Editing a minibinder against the DNA translocase FtsK

An exposed tyrosine, offering a broad aromatic face to any partner, was the most distinctive residue of this site on FtsK, a DNA translocase from Aeromonadaceae. The site also held arginines, serines, glutamines and two loop glycines.

Target sequence: MFNALGGEEACDGRSVSKSLPETKRQGEEDALYQPAVEFVTESGRASVSAIQRHFRIGYNRAAWLTEAMESGGVISKPDSQGLRKVIAKGAA

Starting design, a helical minibinder of 93 residues: QSAAEAQARLDALFMKLFDKAEKAGVVPELERIDFHVNKAFREAERRGDRRGLRMAVDFARTLLEAPMTERALEEEVREELRAFRRHLRAAAQ

In silico complex, binder last:
Amino acid sequence: MFNALGGEEACDGRSVSKSLPETKRQGEEDALYQPAVEFVTESGRASVSAIQRHFRIGYNRAAWLTEAMESGGVISKPDSQGLRKVIAKGAA
Amino acid sequence: QSAAEAQARLDALFMKLFDKAEKAGVVPELERIDFHVNKAFREAERRGDRRGLRMAVDFARTLLEAPMTERALEEEVREELRAFRRHLRAAAQ
């Protein structure tokens, strides 16, 4: 975990698809993380598809955003049908 | 075709599907389908199962031709889950 945010230039090419790295870490470092938190808390929609459509992004990027928000306590784990609930607003 | 290219195709197909589903009022139904298809895609990717990746993309393509109704979407999901389970059993032999 010592590869903190100091590697921003490595993230400058985030249009590059990565299938191997941990999705939680990439989601928390994603520039869309805070906008995604705002979107789910304001809309009440926490599905990967809602994030994909709202931000016009691919599944993998939306998935790591949802996993990061889950880890941060913003949204629940998915149930057996893939539904997630919005648990908490950020610092409010 | 690589997994990344197949995922991009799957994403593009579902973007079109969600545009249709929103107009038809069946977004929740399509969200369940999207979840199952991407779950199957990820499992195929983990196994290096290129046929499984293709099956997921082909299913999404077939959905574009189906009526955007709750009943039609439920029927397509049921048939696809059966086909995918048969594929997984055959691949395990």

Every structure and every effect on binding described here was computed, not measured.

The binder met the target with its first two helices. Its Q7, D11, N38 and R42 gathered around the tyrosine, target Y59, while its M15, F18 and E22 met target R53. Each mutant carried three edits, chosen by a script and applied to the running best, so each outcome belonged to the three together. Edited residues were always the binder's.

1. This mutant combined M15→Y, D19→L and E22→I on helix 1. M15 had rested against target Q52, R53 and R56, E22 had formed a salt bridge with R53, and D19 had no steady partner. The calculation strongly disfavored the mutant, and the starting design stayed the running best. No reliable bound arrangement emerged. Removing two acids beside an arginine-rich patch probably cost electrostatic attraction.

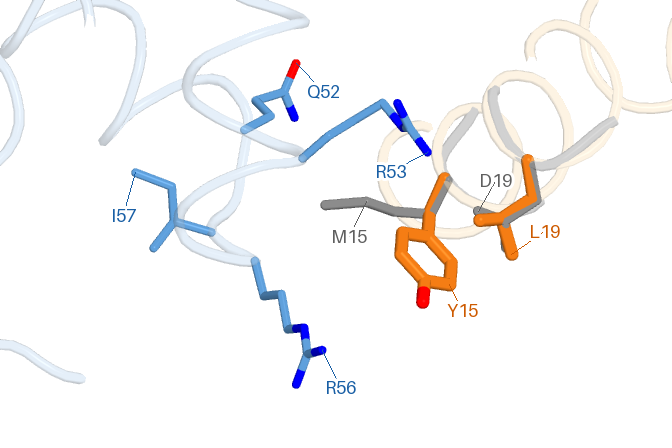
M15→Y and D19→L are overlaid on the earlier pose near target Q52, R53 and R56, with old side chains gray, new ones orange and target residues blue. Throughout, dashed lines are the polar contacts of just the one model drawn; the text follows the consensus of the predictions, so the two can differ.

2. Next came Q7→F, F18→I and D19→E. Q7 had touched target Y59, F18 had covered target S49 and R53, and D19 had been free. The mutant was far less likely to bind, by the model, and was dropped. Its placement was uncertain, perhaps because the short, branched isoleucine could not fill the space left by the ring.

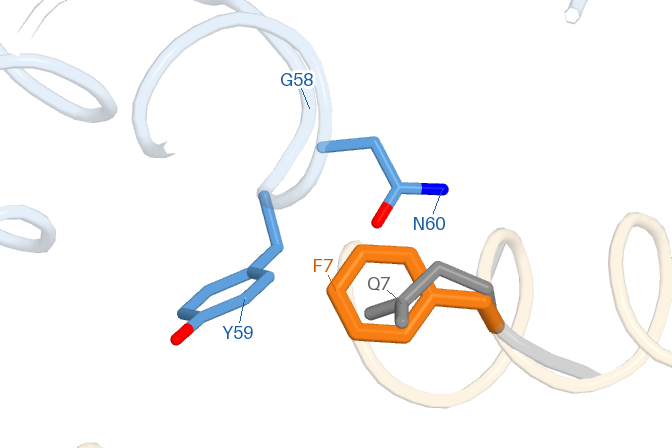
Q7→F is overlaid on the earlier pose beside target G58, Y59 and N60.

3. The edits were Q7→R, M15→F and E75→R. Q7 had lain against target Y59 and M15 against target Q52, R53 and R56, while E75, on helix 4, had no lasting contact. This mutant was far superior by the score and became the running best. R7 kept the contact with Y59, F15 lay against Q52 and R53, and R75 stayed unengaged, while binder D11 lost a hydrogen bond to target Q52. Arginine's flat, charged tip pairs well with aromatic rings, so either new pairing may have contributed.

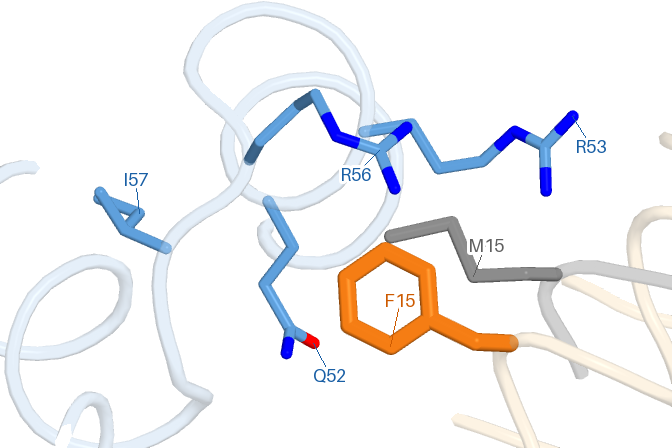
M15→F is shown with target Q52, R53, R56 and I57.

4. A8→V, D11→E and F15→L were made together. A8 had no stable partner, D11 had touched target G58 and hydrogen-bonded to the backbone of Y59, and F15 had covered target Q52 and R53. The edits were expected to hurt badly and were discarded. The model could not place the binder reliably. A bond to backbone demands precise geometry, which glutamate's extra carbon may have spoiled.

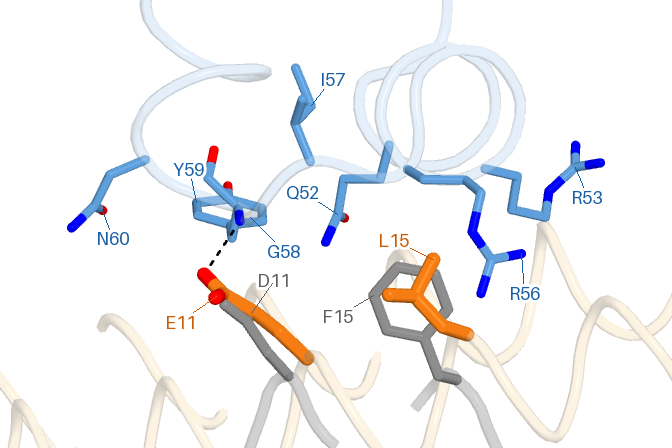
D11→E and F15→L appear beside target Q52, R53, G58 and Y59.

5. Three phenylalanines changed in F15→L, F18→L and F35→W. On the target, F15 had touched Q52 and R53, F18 had touched S49 and R53, and F35, from helix 2, had touched Q81 and G82. The mutant was far inferior by the score and was set aside. L15 met Q52, R56 and I57 but left R53, L18 kept both partners, and W35 kept only G82. Binder R32 also lost target Q81. Binder D19 gained a salt bridge to target R56 and binder E31 settled against target S49, but these gains apparently did not offset the thinner coverage of R53 and Q81.

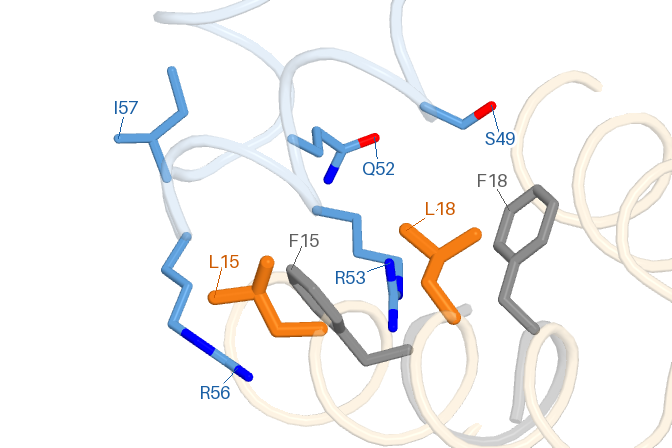
F15→L and F18→L are drawn with target S49, Q52, R53, R56 and I57.

6. This mutant carried A8→S, F15→W and F35→R. A8 had been free, F15 had lain on target Q52 and R53, and F35 on target Q81 and G82. By the model, binding became much less likely, and the running best stood. No dependable complex formed. Tryptophan may have been too bulky, and a flexible arginine a poor substitute for a ring lying against glycine.

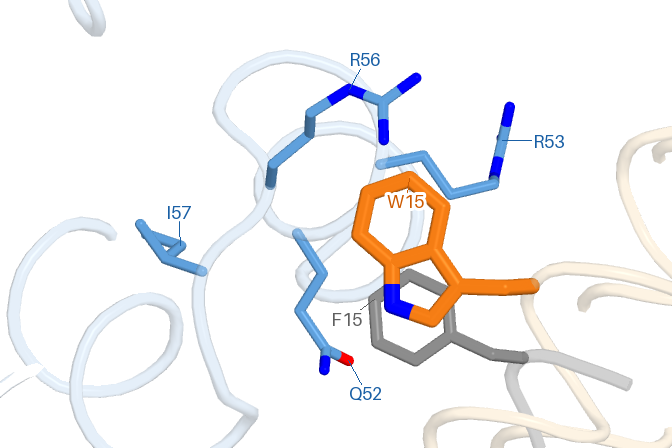
F15→W is shown among target Q52, R53, R56 and I57.

7. In A8→G, D11→T and F35→G, only the alanine had lacked a partner: D11 had held target G58 and Y59, and F35 target Q81 and G82. The calculation heavily disfavored the set, which was not kept. The pose was unresolved. Glycine offers no side chain for packing and tends to loosen helices, so both fit and fold may have suffered.

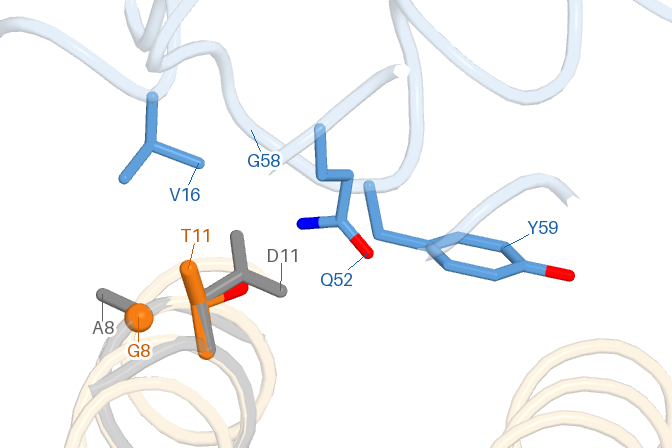
D11→T and A8→G are superimposed on the earlier pose near target Q52, G58 and Y59.

8. R7→E, D19→R and R42→F each altered a charge. R7 and R42 had both leaned on target Y59, R42 had also formed a salt bridge with target E67, and D19 had grazed target R53. These edits were expected to hurt greatly and were rejected. New contacts could not be trusted. Plausibly, losing both arginines at the tyrosine and adding a positive charge near R53 upset the charge matching.

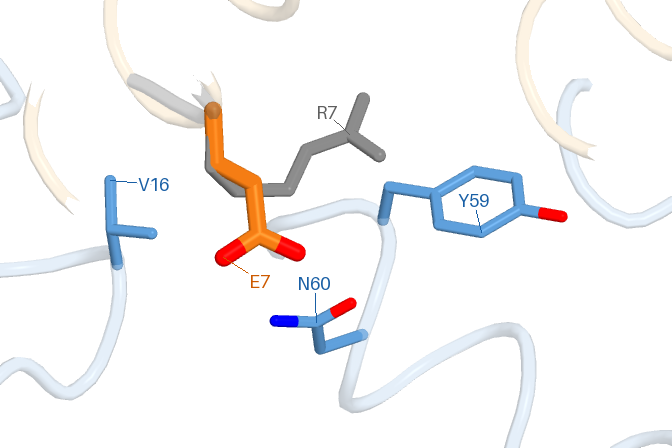
R7→E is laid onto the earlier pose with target V16, Y59 and N60.

9. The next edits were F15→L, E31→T and F35→M. On the target, F15 had contacted Q52 and R53, E31 had hydrogen-bonded to S47 and S49, and F35 had contacted Q81 and G82. Far inferior by the score, the mutant was dropped. It had no convincing placement. Threonine was probably too short to reach the serines from helix 2, and two flat rings had gone as well.

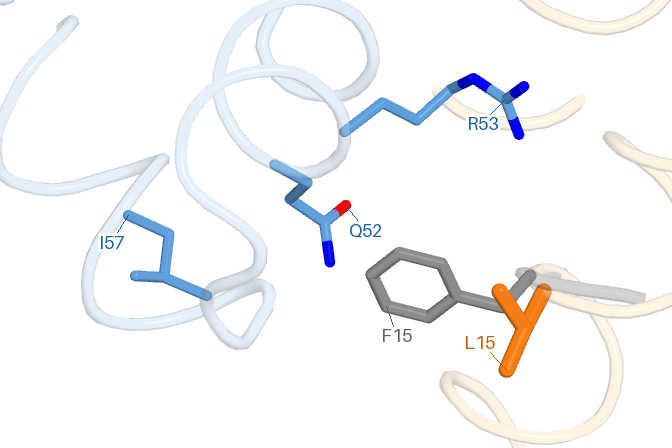
F15→L is overlaid on the earlier pose beside target Q52, R53 and I57.

10. D11→P, F15→I and F35→Y changed the residues that had met, respectively, target G58 and Y59, target Q52 and R53, and target Q81 and G82. The model rated this mutant much less likely to bind, leaving the running best in place. No clear binding mode appeared. Proline cannot donate a helical hydrogen bond and may have distorted helix 1, though the ring changes could also have mattered.

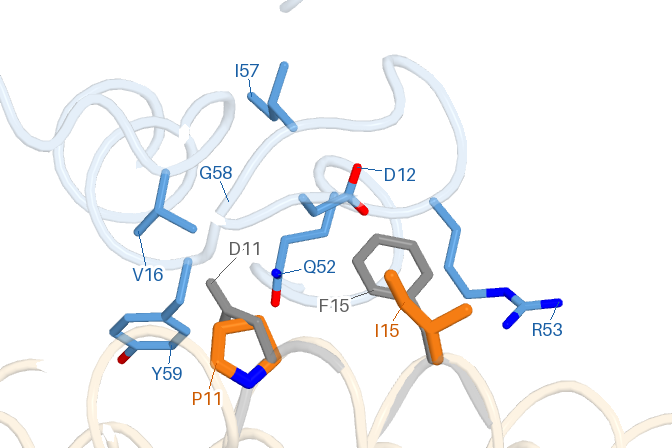
F15→I and D11→P are set on the earlier pose near target Q52, R53, G58 and Y59.

11. Helix 2 received E31→F, H36→Q and N38→Y. E31 had bonded to target S47 and S49, H36 had brushed target S80 and Q81, and N38 had touched target Y59. The mutant was strongly disfavored by the calculation and discarded. Its position on the target was doubtful. Phenylalanine could not replace the hydrogen bonds to the serines, and two added rings may have crowded the interface.

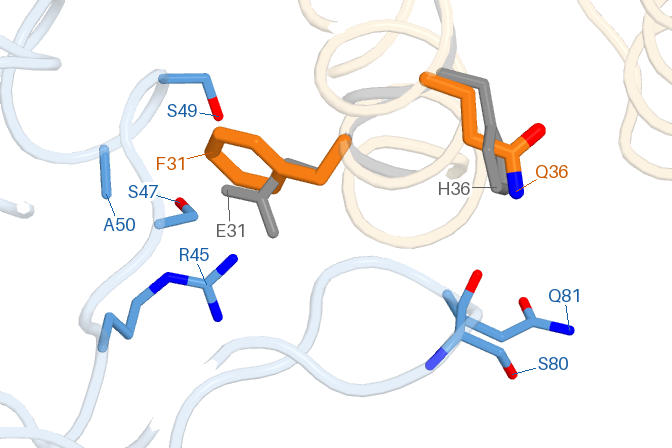
E31→F and H36→Q are superimposed on the earlier pose by target S47, S49, S80 and Q81.

12. Three acids were replaced in D11→N, E22→W and D34→L. D11 had bonded to the backbone of target Y59, E22 had paired with target R53, and D34 had only skimmed target S49. The edits were expected to hurt severely, and none was retained. The model settled on no firm arrangement. Asparagine nearly preserves aspartate's shape, so the overall loss of negative charge was one plausible cause and tryptophan's bulk another.

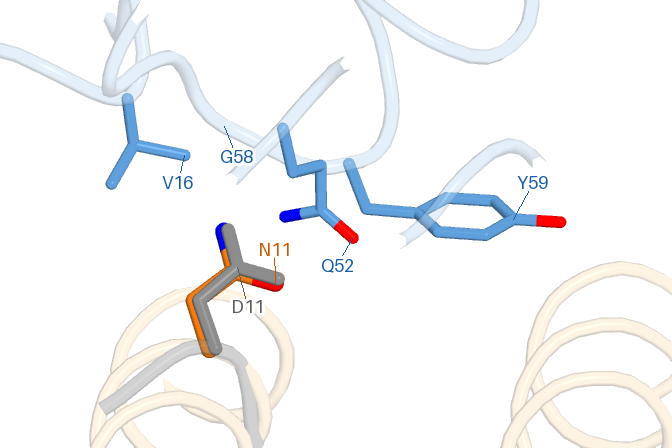
D11→N is laid onto the earlier pose near target Q52, G58 and Y59.

13. This mutant joined R7→K, D11→Q and F18→Q. R7 had touched target Y59, D11 target G58 and Y59, and F18 target S49 and R53. It proved far inferior by the score and was abandoned. Without a trustworthy complex the cause stayed open, but glutamine offered neither the compact acid of D11 nor the nonpolar face of F18.

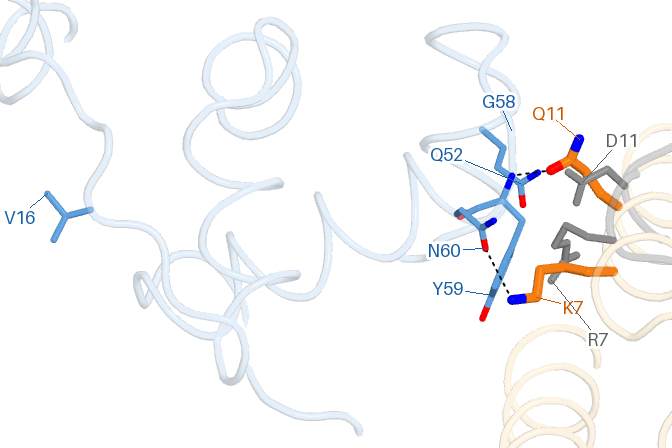
D11→Q and R7→K appear with target Q52, G58, Y59 and N60.

14. Q1→P and L88→V accompanied R7→Q, a return to the starting residue. R7 had rested on target Y59, whereas Q1, at the chain's tip, and L88, on helix 4, had no steady target contacts. The calculation disfavored the mutant, so the running best was unchanged. Q7 still touched Y59, and binder D11 regained its hydrogen bond to target Q52. Arginine may have suited the tyrosine better, consistent with mutant 3, although the other edits could have affected the fold.

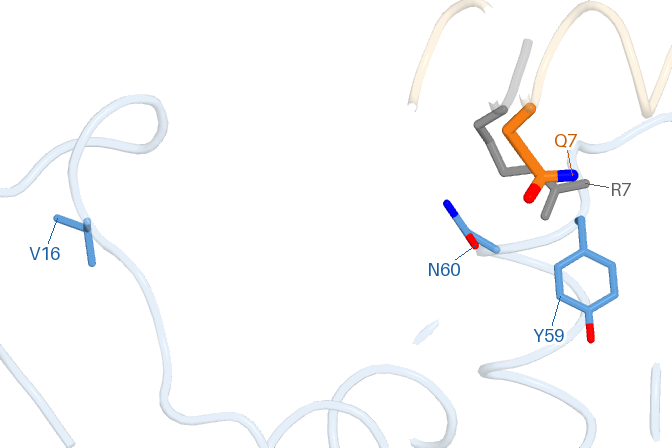
R7→Q is shown beside target V16, Y59 and N60.

15. The edits F18→Y, F35→H and N38→I spanned both contact helices. F18 had covered target S49 and R53, F35 target Q81 and G82, and N38 had touched target Y59. Binding was far less likely, by the model, and the mutant was not kept. Its contacts could not be assigned reliably. The more polar rings may have been costlier to bury, or isoleucine may have fitted poorly beside Y59.

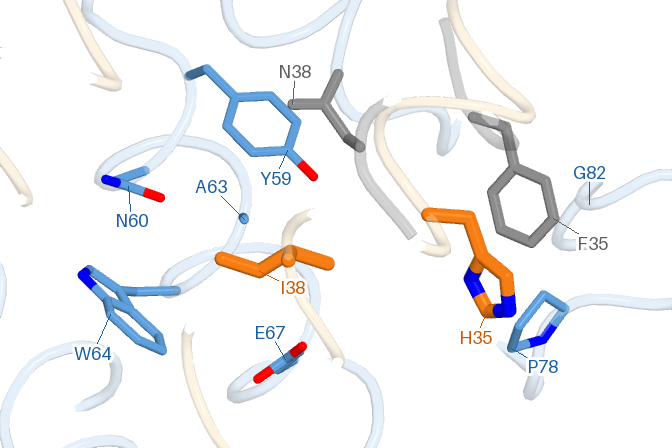
F35→H and N38→I are drawn with target Y59, E67, P78 and G82.

16. A6→L and K20→R on helix 1 came with L81→A on helix 4. None of the old residues had held a steady target contact. The calculation favored this mutant, which became the running best. The new residues made no steady contacts either, but the binder shifted on the target. Direct contacts did not explain the gain; an adjustment in how the helices packed together was one possibility.

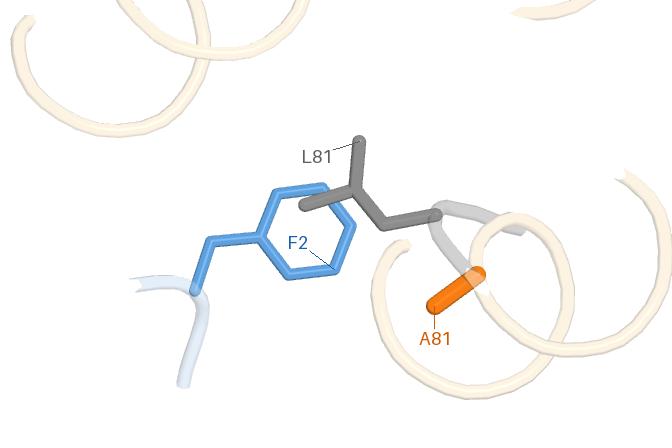
L81→A is shown with target F2, the old binder laid onto the new pose.

17. F15→Y, R32→K and E74→V followed. In the shifted pose, F15 had touched target Q52, R53 and R56, R32 had touched target Q81, and E74 had been free. The mutant was inferior by the score and was not adopted. The binder moved again: Y15 lay against Q52 and R53 and hydrogen-bonded to the backbone of target Q52 and I57, while K32 kept Q81. Binder D11, however, no longer packed against target G58 and Y59. Satisfying the new hydroxyl may have come at the expense of that neighboring fit.

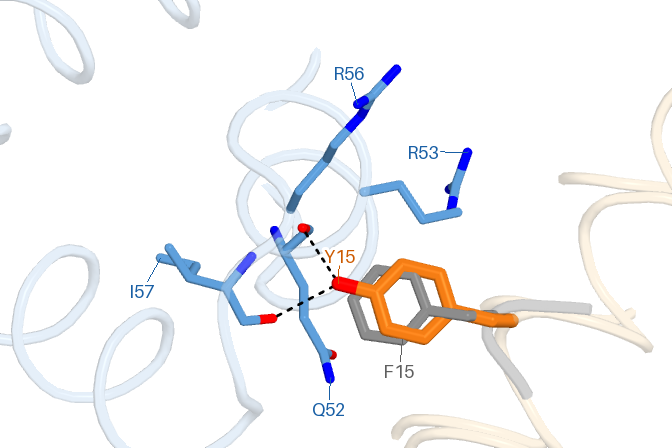
F15→Y appears among target Q52, R53, R56 and I57.

18. This mutant carried D11→G, V27→K and R32→I. D11 had nestled against target G58 and Y59 while bonding to the latter's backbone, V27 had just reached target R53, and R32 had lain along target Q81. The edits were expected to hurt substantially and were discarded. No credible pose resulted. Glycine removed the hydrogen-bonding side chain, and lysine may have repelled R53.

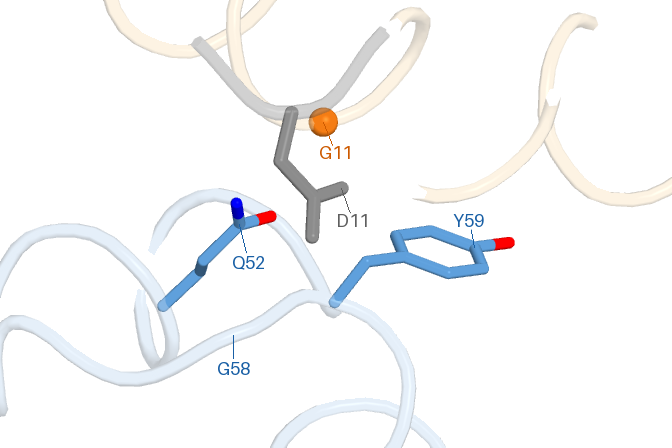
D11→G is shown with target Q52, G58 and Y59.

The overall best was mutant 16, which carried Q7→R, M15→F and E75→R from mutant 3 together with its own A6→L, K20→R and L81→A. It was far superior to the starting design by the score, and its interface was predicted with confidence.

Final sequence: QSAAELRARLDALFFKLFDRAEKAGVVPELERIDFHVNKAFREAERRGDRRGLRMAVDFARTLLEAPMTERALEREVREEARAFRRHLRAAAQ

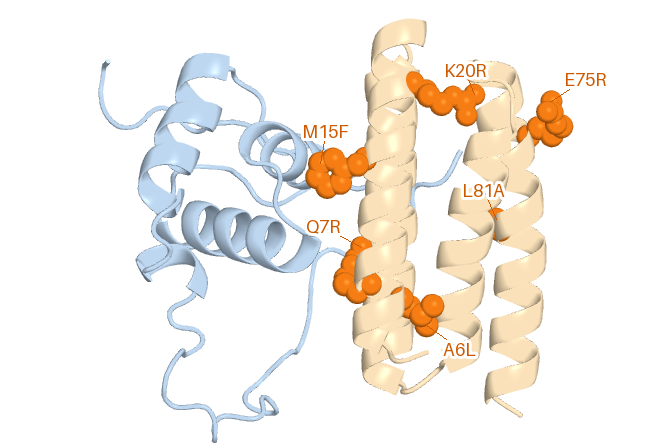
The whole final complex is shown with the target pale blue, the binder pale orange and side chains that differ from the start as orange spheres.

The predictions favored a binder that covered three patches. Around target Y59, they favored arginines at binder positions 7 and 42, the latter also pairing with target E67, a small polar N38, and a short acid at position 11 bonded to the tyrosine's backbone. Around target R53, they favored phenylalanines at binder positions 15 and 18, backed by salt bridges from E22 and E31, with E31 also hydrogen-bonding to target S47. At the target loop bearing P78, Q81 and G82, they favored the flat, nonpolar ring of binder F35, with binder R32 alongside Q81.

The predictions argued against replacing binder D11 or any of these three phenylalanines, even with close relatives, and against removing acids or adding positive charge next to target R53. Because the edits came in groups, these were recurring patterns rather than isolated effects. Extra hydrogen bonds or salt bridges did not guarantee a gain: the model preferred rings matched with arginines, acids of the right reach, and existing packing left intact.